The target was chemotaxis protein CheY: MTGAPTSLRLAWARVPDGGARRSVAWALIRDLVPGAVLSNPCARCGGDHGPVRIAGAEFEASVAYAGDHAVVATVSRTEASAIGIDAELVDDPQRDAAGLAGVLGDRPADVRAWTRVEAALKADGRGLRIDPALVDVVGSAASWTARVPGRVGDLAGVDLDGPRGVVLSAAFAIASS

The starting minibinder was: GWTVTLTPAPNGRLTVTLTPDDADDDDDDDRRWVFTVKGANATPEERAQIKEFAYELADRFEDQ

Predicted structure:
Amino acid sequence: MTGAPTSLRLAWARVPDGGARRSVAWALIRDLVPGAVLSNPCARCGGDHGPVRIAGAEFEASVAYAGDHAVVATVSRTEASAIGIDAELVDDPQRDAAGLAGVLGDRPADVRAWTRVEAALKADGRGLRIDPALVDVVGSAASWTARVPGRVGDLAGVDLDGPRGVVLSAAFAIASS
Amino acid sequence: GWTVTLTPAPNGRLTVTLTPDDADDDDDDDRRWVFTVKGANATPEERAQIKEFAYELADRFEDQ
Repeated sequence: MTGAPTSLRLAWARVPDGGARRSVAWALIRDLVPGAVLSNPCARCGGDHGPVRIAGAEFEASVAYAGDHAVVATVSRTEASAIGIDAELVDDPQRDAAGLAGVLGDRPADVRAWTRVEAALKADGRGLRIDPALVDVVGSAASWTARVPGRVGDLAGVDLDGPRGVVLSAAFAIASS
Repeated sequence: GWTVTLTPAPNGRLTVTLTPDDADDDDDDDRRWVFTVKGANATPEERAQIKEFAYELADRFEDQ
């Protein structure tokens, strides 16, 4: 097995100028999971700006945005209890000027390495309460694992092909079998 | 929202701390988000760029 759950499905679309990126992402999720009822309550305040949730179907979803693209992934809950995807522009001057140097400790923090760690933290679900530098990623593009502090069990991960100019990775909490 | 602070860290780094604006509960080291960057010698303009990156990063985890 190359590491990805067999039920993994991806979709992406351009967000029109002036369009709502969440509307685009949620339309893509409904295309992949007919009957999905979507919400995104924030765990801190209850407002509609948190991670996406699916009711009415036994799937998990994750959404990422890069440039003018919305990217979504879905996976059956029989295969994974959580999914996280991350999407990054290959060329992003704001990121390059501000942020990646040192975010993974002494490890090189190239765009792919960062994308894997972000995907893992999204699947883990605790956000940046976990310092990205403490996430240990081992493996190859087709099959990597992430060890996250305080988590029982590793996350499984894969690198994926996304829209042109976008680096994409996904991580999963694999359901036991 | 978030309040972002930058504090010095070892080895030429800054710790970037994101603290939720919900002041009533207080207590919550476990509600703060954190990461590090290289930038102990960052100018005020570079520090502002780091803060903007922190806000965008929080958005990546939340606004889906």

All structures and binding outcomes described here came from prediction, and none was measured.

Relative to the starting design, Glu56 to His and Arg60 to Lys, both in binder helix 2, were predicted to favor complex formation. Glu56 had only grazed target Gln94, whereas His56 hydrogen-bonded to target Glu88. Lys60 kept arginine's salt bridge to target Glu88 and exchanged the one to Glu118 for Asp86. Removing a negative charge near this acidic patch may have helped, although neither edit was tested alone. This design became the parent.

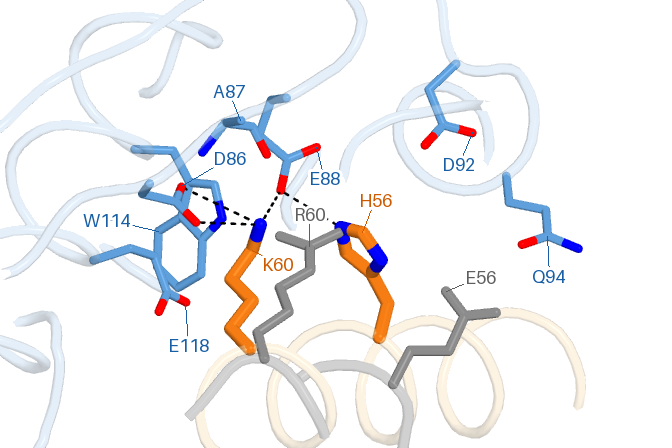
Glu56 to His and Arg60 to Lys near target Asp86, Glu88 and Glu118, with old side chains gray, new ones orange and target residues blue. Only one of the repeated predictions is pictured each time, with dashes for its possible hydrogen bonds; the text follows the consensus of the predictions, so the two can differ.

With Val37 to Tyr in strand 3 and Asp63 to Gln in the terminal loop, predicted binding deteriorated in round 2. Tyr37 gained a hydrogen bond to target Asp96, but neutral Gln63 lost aspartate's salt bridges to target Arg21 and Arg22, plausibly the greater cost. The parent was retained.

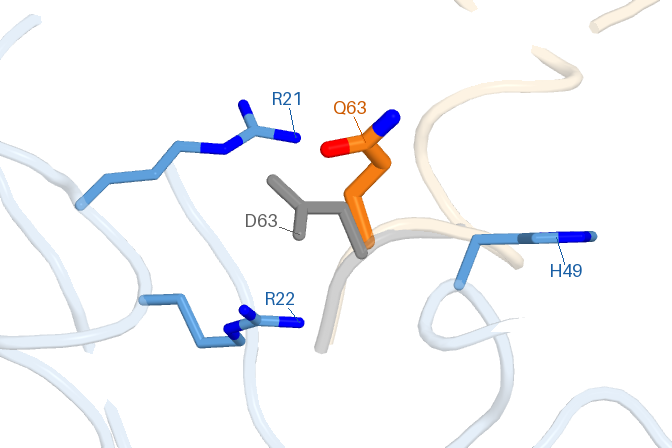
Asp63 to Gln beside target Arg21, Arg22 and His49.

In round 3, Trp33 to Leu in strand 3 and Ala54 to Tyr in helix 2 seemed to help modelled binding. Trp33 had spanned target Gly127 to Arg129, while the smaller leucine met only Leu128. Tyr54 reached target Gly99 and Val103 and hydrogen-bonded to the Gly99 backbone, perhaps filling space that alanine had left empty. Both edits were carried forward.

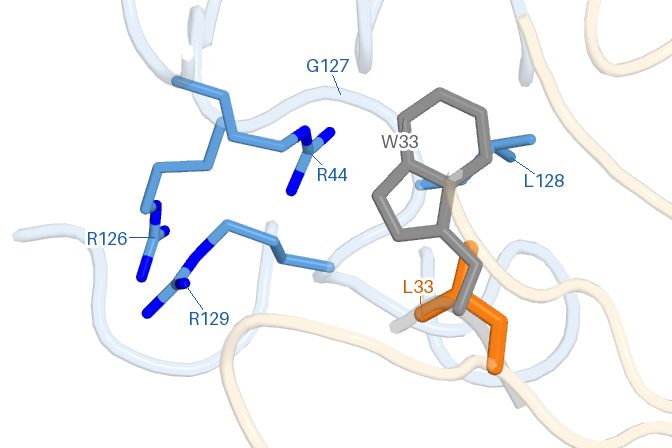
Trp33 to Leu beside target Gly127, Leu128 and Arg129.

Round 4 evaluated Thr17 to Val in strand 2 and Val37 to Ala, and this binder was predicted to bind much more weakly than the parent. Position 17 made no lasting target contact in either form. Position 37 moved from target Ala98 to Ala101, and binder Phe53 and Tyr54 each lost an interaction with target Gly99. The pair was dropped, their separate effects unresolved.

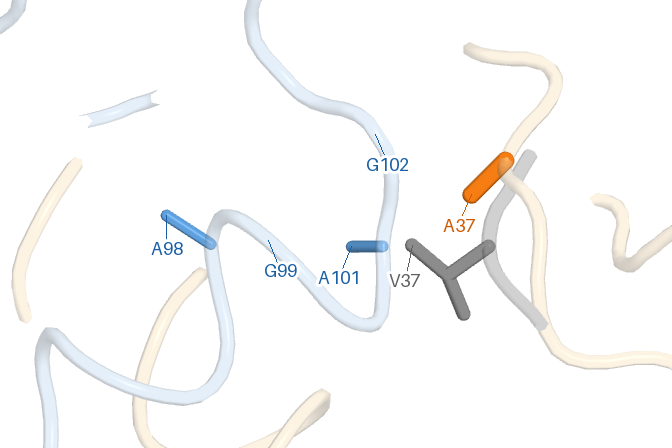
Val37 to Ala near target Ala98 and Ala101.

In round 5, Leu18 to Ile, Lys38 to Trp, Ile50 to Arg and Asp63 to Gln were expected to make binding weaker. Strand positions 18 and 38 stayed at the margin of the interface, and Arg50 in helix 2 paired with target Asp96. Gln63 again gave up the salt bridges to target Arg21 and Arg22, suggesting that a negative charge suited this spot. The parent stood.

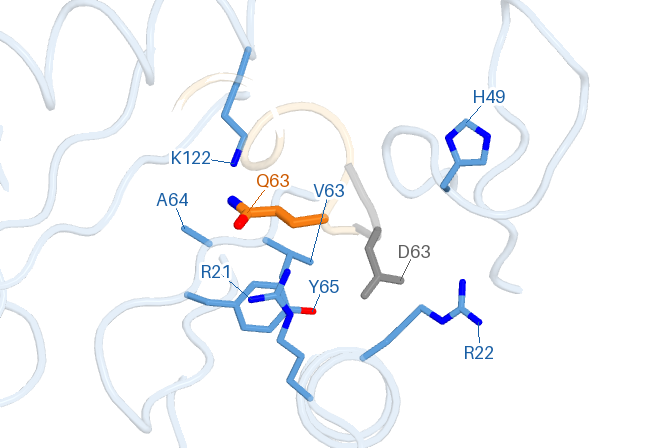
Asp63 to Gln among target Arg21, Arg22, His49 and Tyr65.

Asp29 to Glu in helix 1 and Glu62 to Gln in helix 2 sharply lowered computed binding in round 6 and were discarded. Neither residue at position 29 engaged the target steadily, while Gln62 lost glutamate's hydrogen bond to target His49. The contact changes did not fully explain so large a drop.

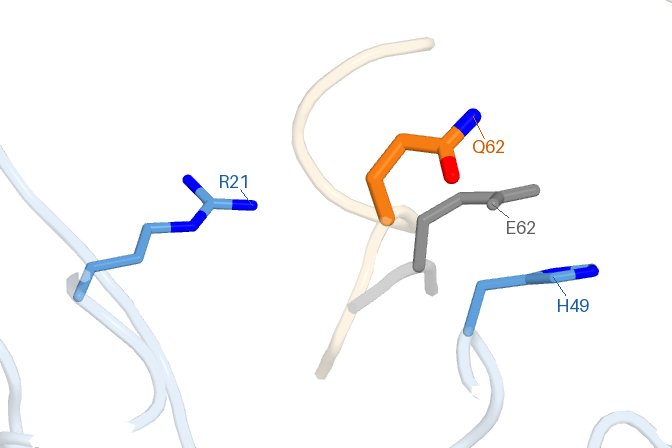
Glu62 to Gln beside target Arg21 and His49.

Relative to the parent, round 7's Arg32 to Gln, Thr36 to Ser, Val37 to Ala and Gln49 to Gly were predicted to favor complex formation strongly. The binder shifted on the target. In strand 3, Ser36 gained a backbone hydrogen bond to target Asp131, and position 37 moved from target Ala98 to Gly102. Binder Lys38 formed a backbone hydrogen bond with target Gly102, and binder Phe35 gained contact with target Leu128 and Asp131. Loop position 32 and helix position 49 had little or no contact throughout. Smaller side chains may have let the strand settle differently, although round 4 showed that Ala37 did not guarantee a gain. All four edits entered the parent.

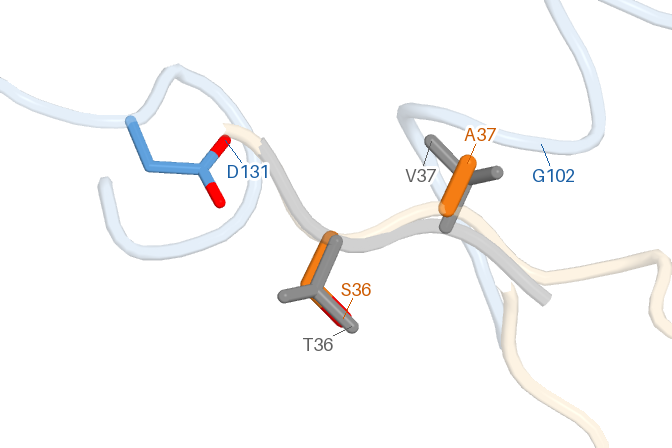
Thr36 to Ser and Val37 to Ala near target Gly102 and Asp131, with the old binder overlaid on the new pose.

For Phe35 to Lys, Gly49 to Tyr, Phe53 to Ala and Phe61 to Tyr in round 8, predicted binding deteriorated greatly. The pose moved, with Lys35 losing target Leu128 and Pro132, and Ala53 losing target Leu100, Val103 and Trp114. Tyr49 met target Asp96, and Tyr61 traded contact with target Leu121 for a hydrogen bond to Glu118. The loss of hydrophobic packing probably dominated, and the parent was kept.

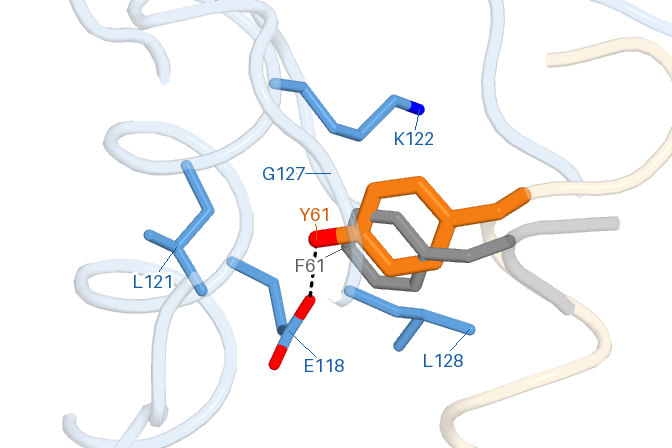
Phe61 to Tyr among target Glu118, Leu121, Lys122 and Leu128.

In round 9, Leu33 to Phe and Lys38 to Met seemed to hurt modelled binding badly and were set aside. Phe33 added contact with target Arg129, but uncharged Met38 could not keep lysine's salt bridge to target Asp106. The backbone hydrogen bonds to target Gly102 and Asp131 also disappeared, suggesting a loosened strand 3.

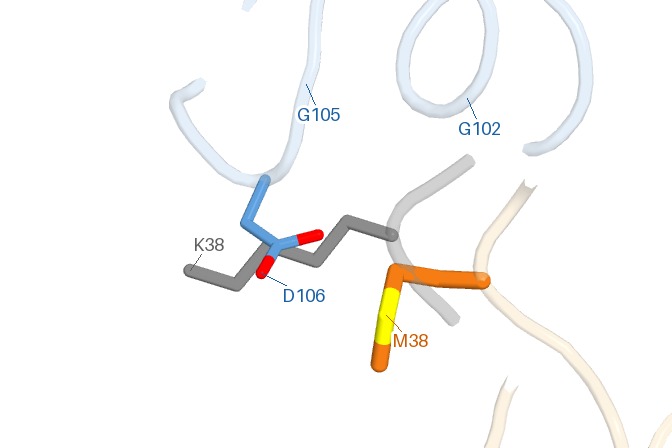
Lys38 to Met near target Gly102, Gly105 and Asp106.

Round 10 evaluated Phe35 to Arg, Phe53 to Tyr, Ala58 to Glu and Gln64 to Tyr, giving a binder predicted to bind far more weakly. No reliable complex emerged, so new contacts could not be assigned. Positions 35 and 58 had both faced target Leu128, where charges may have been poorly tolerated. The parent was unchanged.

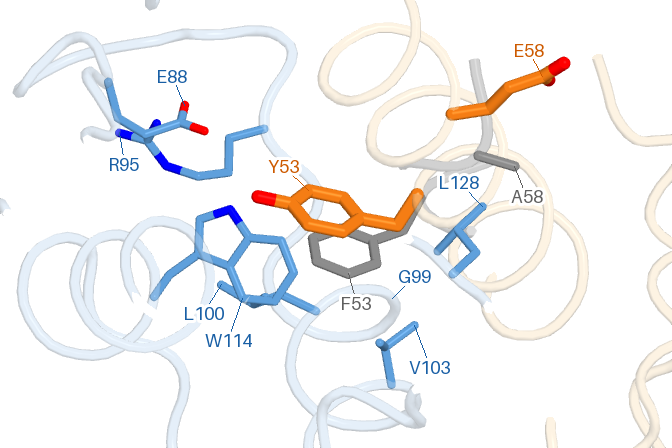
Phe53 to Tyr and Ala58 to Glu, shown with target Leu100, Val103, Trp114 and Leu128.

There was reason to expect that Glu46 to Trp and Phe53 to Glu, both in helix 2, made binding much weaker in round 11. Position 46 still lay against target Ala98. Glu53 hydrogen-bonded to the backbone of target Asp96 but lost Val103 and Trp114, a hydrophobic surface likely better suited to a ring than a carboxylate. Neither edit was kept.

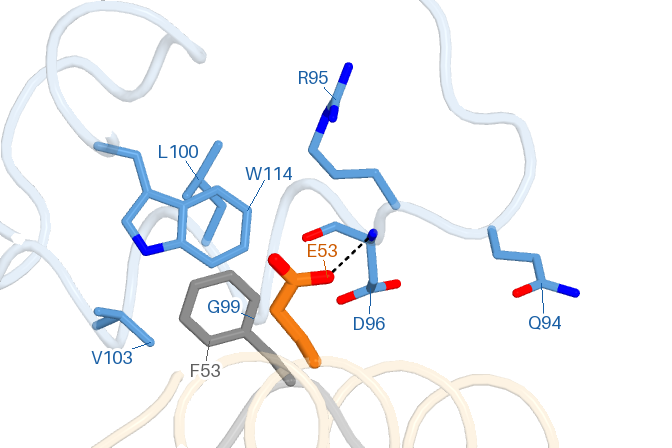
Phe53 to Glu among target Asp96, Leu100, Val103 and Trp114.

In round 12, Ile50 to Arg and His56 to Thr greatly lowered computed binding and were dropped. Arg50 kept isoleucine's contact with target Ala98 and added a salt bridge to Asp96, while Thr56 lost a marginal contact with target Gln94. The pose shifted, and binder Phe35 left target Leu128, Asp131 and Pro132 for Val103, possibly outweighing the new charge pair.

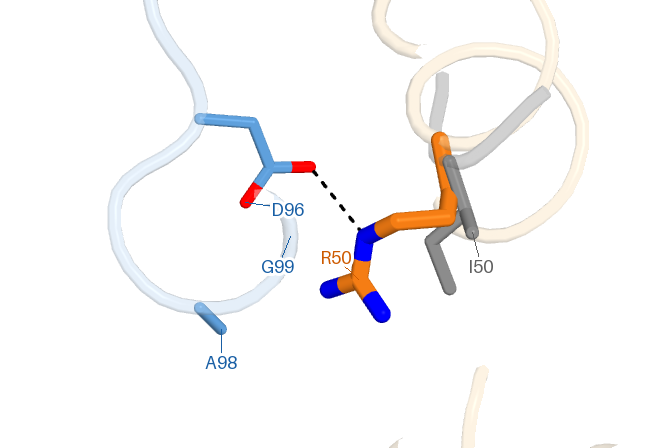
Ile50 to Arg near target Asp96, Ala98 and Gly99, with the old binder overlaid on the new pose.

Relative to the parent, Ala58 to Leu and Phe61 to Met in round 13 were predicted to disfavor complex formation strongly. Leu58 made fuller contact with target Leu128, but Met61 no longer reached target Leu121. Flexible methionine may have filled this site less well than the aromatic ring. The parent remained.

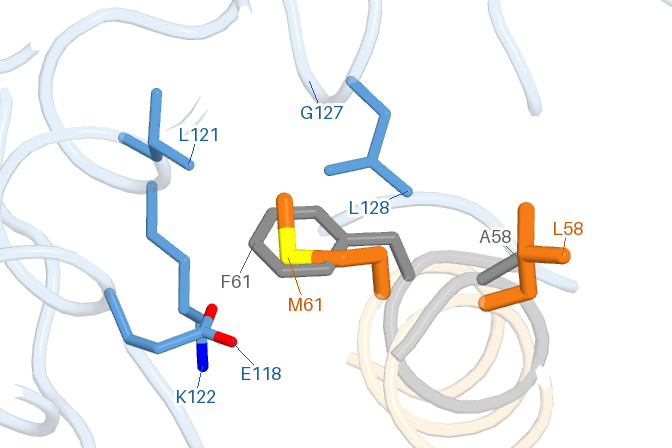
Ala58 to Leu and Phe61 to Met near target Leu121, Lys122 and Leu128.

With Arg31 to Asp, Leu33 to Pro, Glu46 to Arg and Gly49 to Arg in round 14, predicted binding deteriorated. Asp31 removed a positive charge from beside target Arg44, and Arg46 left target Ala98 to pair with Asp96, which Arg49 only brushed. Pro33 still touched target Leu128, but binder Phe35 and Ser36 lost target Asp131, perhaps because proline, lacking a backbone NH, disturbed the strand. None was adopted.

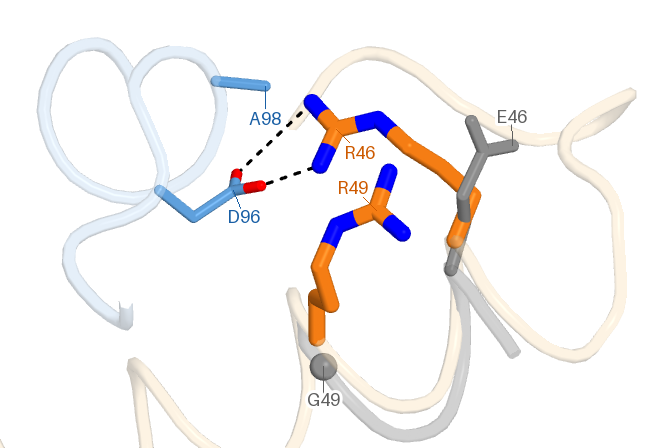
Glu46 to Arg and Gly49 to Arg near target Asp96 and Ala98, with the old binder overlaid on the new pose.

In round 15, Glu46 to Val and Gly49 to Arg seemed to hurt modelled binding severely. Arg49 now formed a salt bridge to target Asp96, but Val46 lost target Ala98, and strand 3 lost its backbone hydrogen bonds to target Gly102 and Asp131. Those losses may have prevailed, and the parent stood.

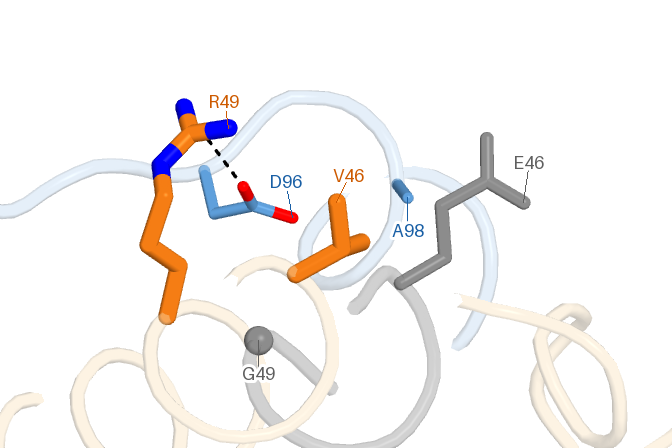
Glu46 to Val and Gly49 to Arg beside target Asp96 and Ala98.

Round 16 evaluated Ser36 to Asn, Glu46 to Gln, Gly49 to Gln and Ile50 to Thr, and this binder was expected to bind much more weakly. Gln49 and Thr50 engaged target Asp96, while positions 46 and 50 left target Ala98. Strand 3 again lost its bonds to target Gly102 and Asp131, a plausible cause. The edits were discarded.

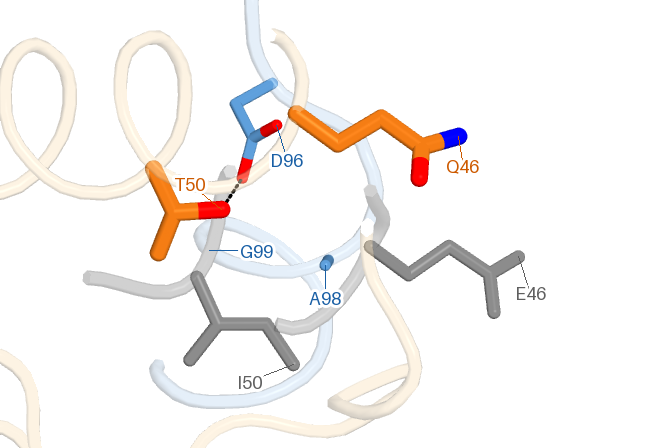
Glu46 to Gln and Ile50 to Thr near target Asp96, Ala98 and Gly99.

The best design combined the edits of rounds 1, 3 and 7, had a confidently modelled interface, and was predicted to bind far better than the start: GWTVTLTPAPNGRLTVTLTPDDADDDDDDDRQLVFSAKGANATPEERAGIKEFYYHLADKFEDQ

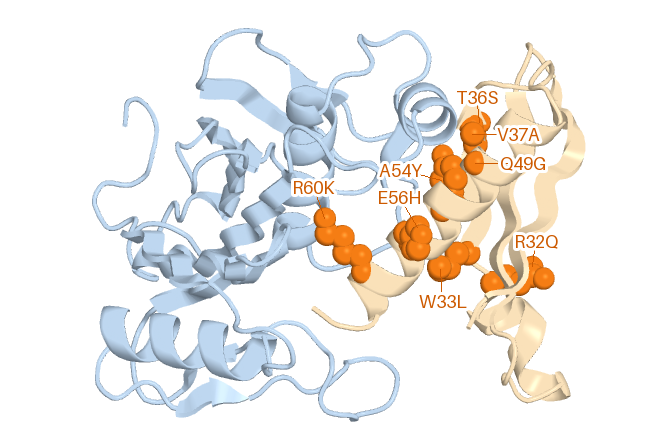
The final complex, with the target pale blue, the binder pale orange and side chains that differ from the start as orange spheres.

Overall, the predictions favored a hydrophobic core to the interface: binder Phe53 against target Leu100, Val103 and Trp114, Tyr54 beside it, and binder Leu33, Phe35, Leu57 and Phe61 around target Leu128. Complementary charges flanked this core, with binder Lys60 at target Asp86, Glu88 and Glu118, binder Lys38 at target Asp106, and binder Asp63 near target Arg21 and Arg22. Small residues at binder positions 36 and 37 accompanied the backbone bonds to target Gly102 and Asp131. Because edits always came in groups, these preferences remained inferences. The predictions disfavored designs that replaced the three interface phenylalanines, neutralized binder Lys38, Glu62 or Asp63, or gained contact with target Asp96 at the expense of strand 3.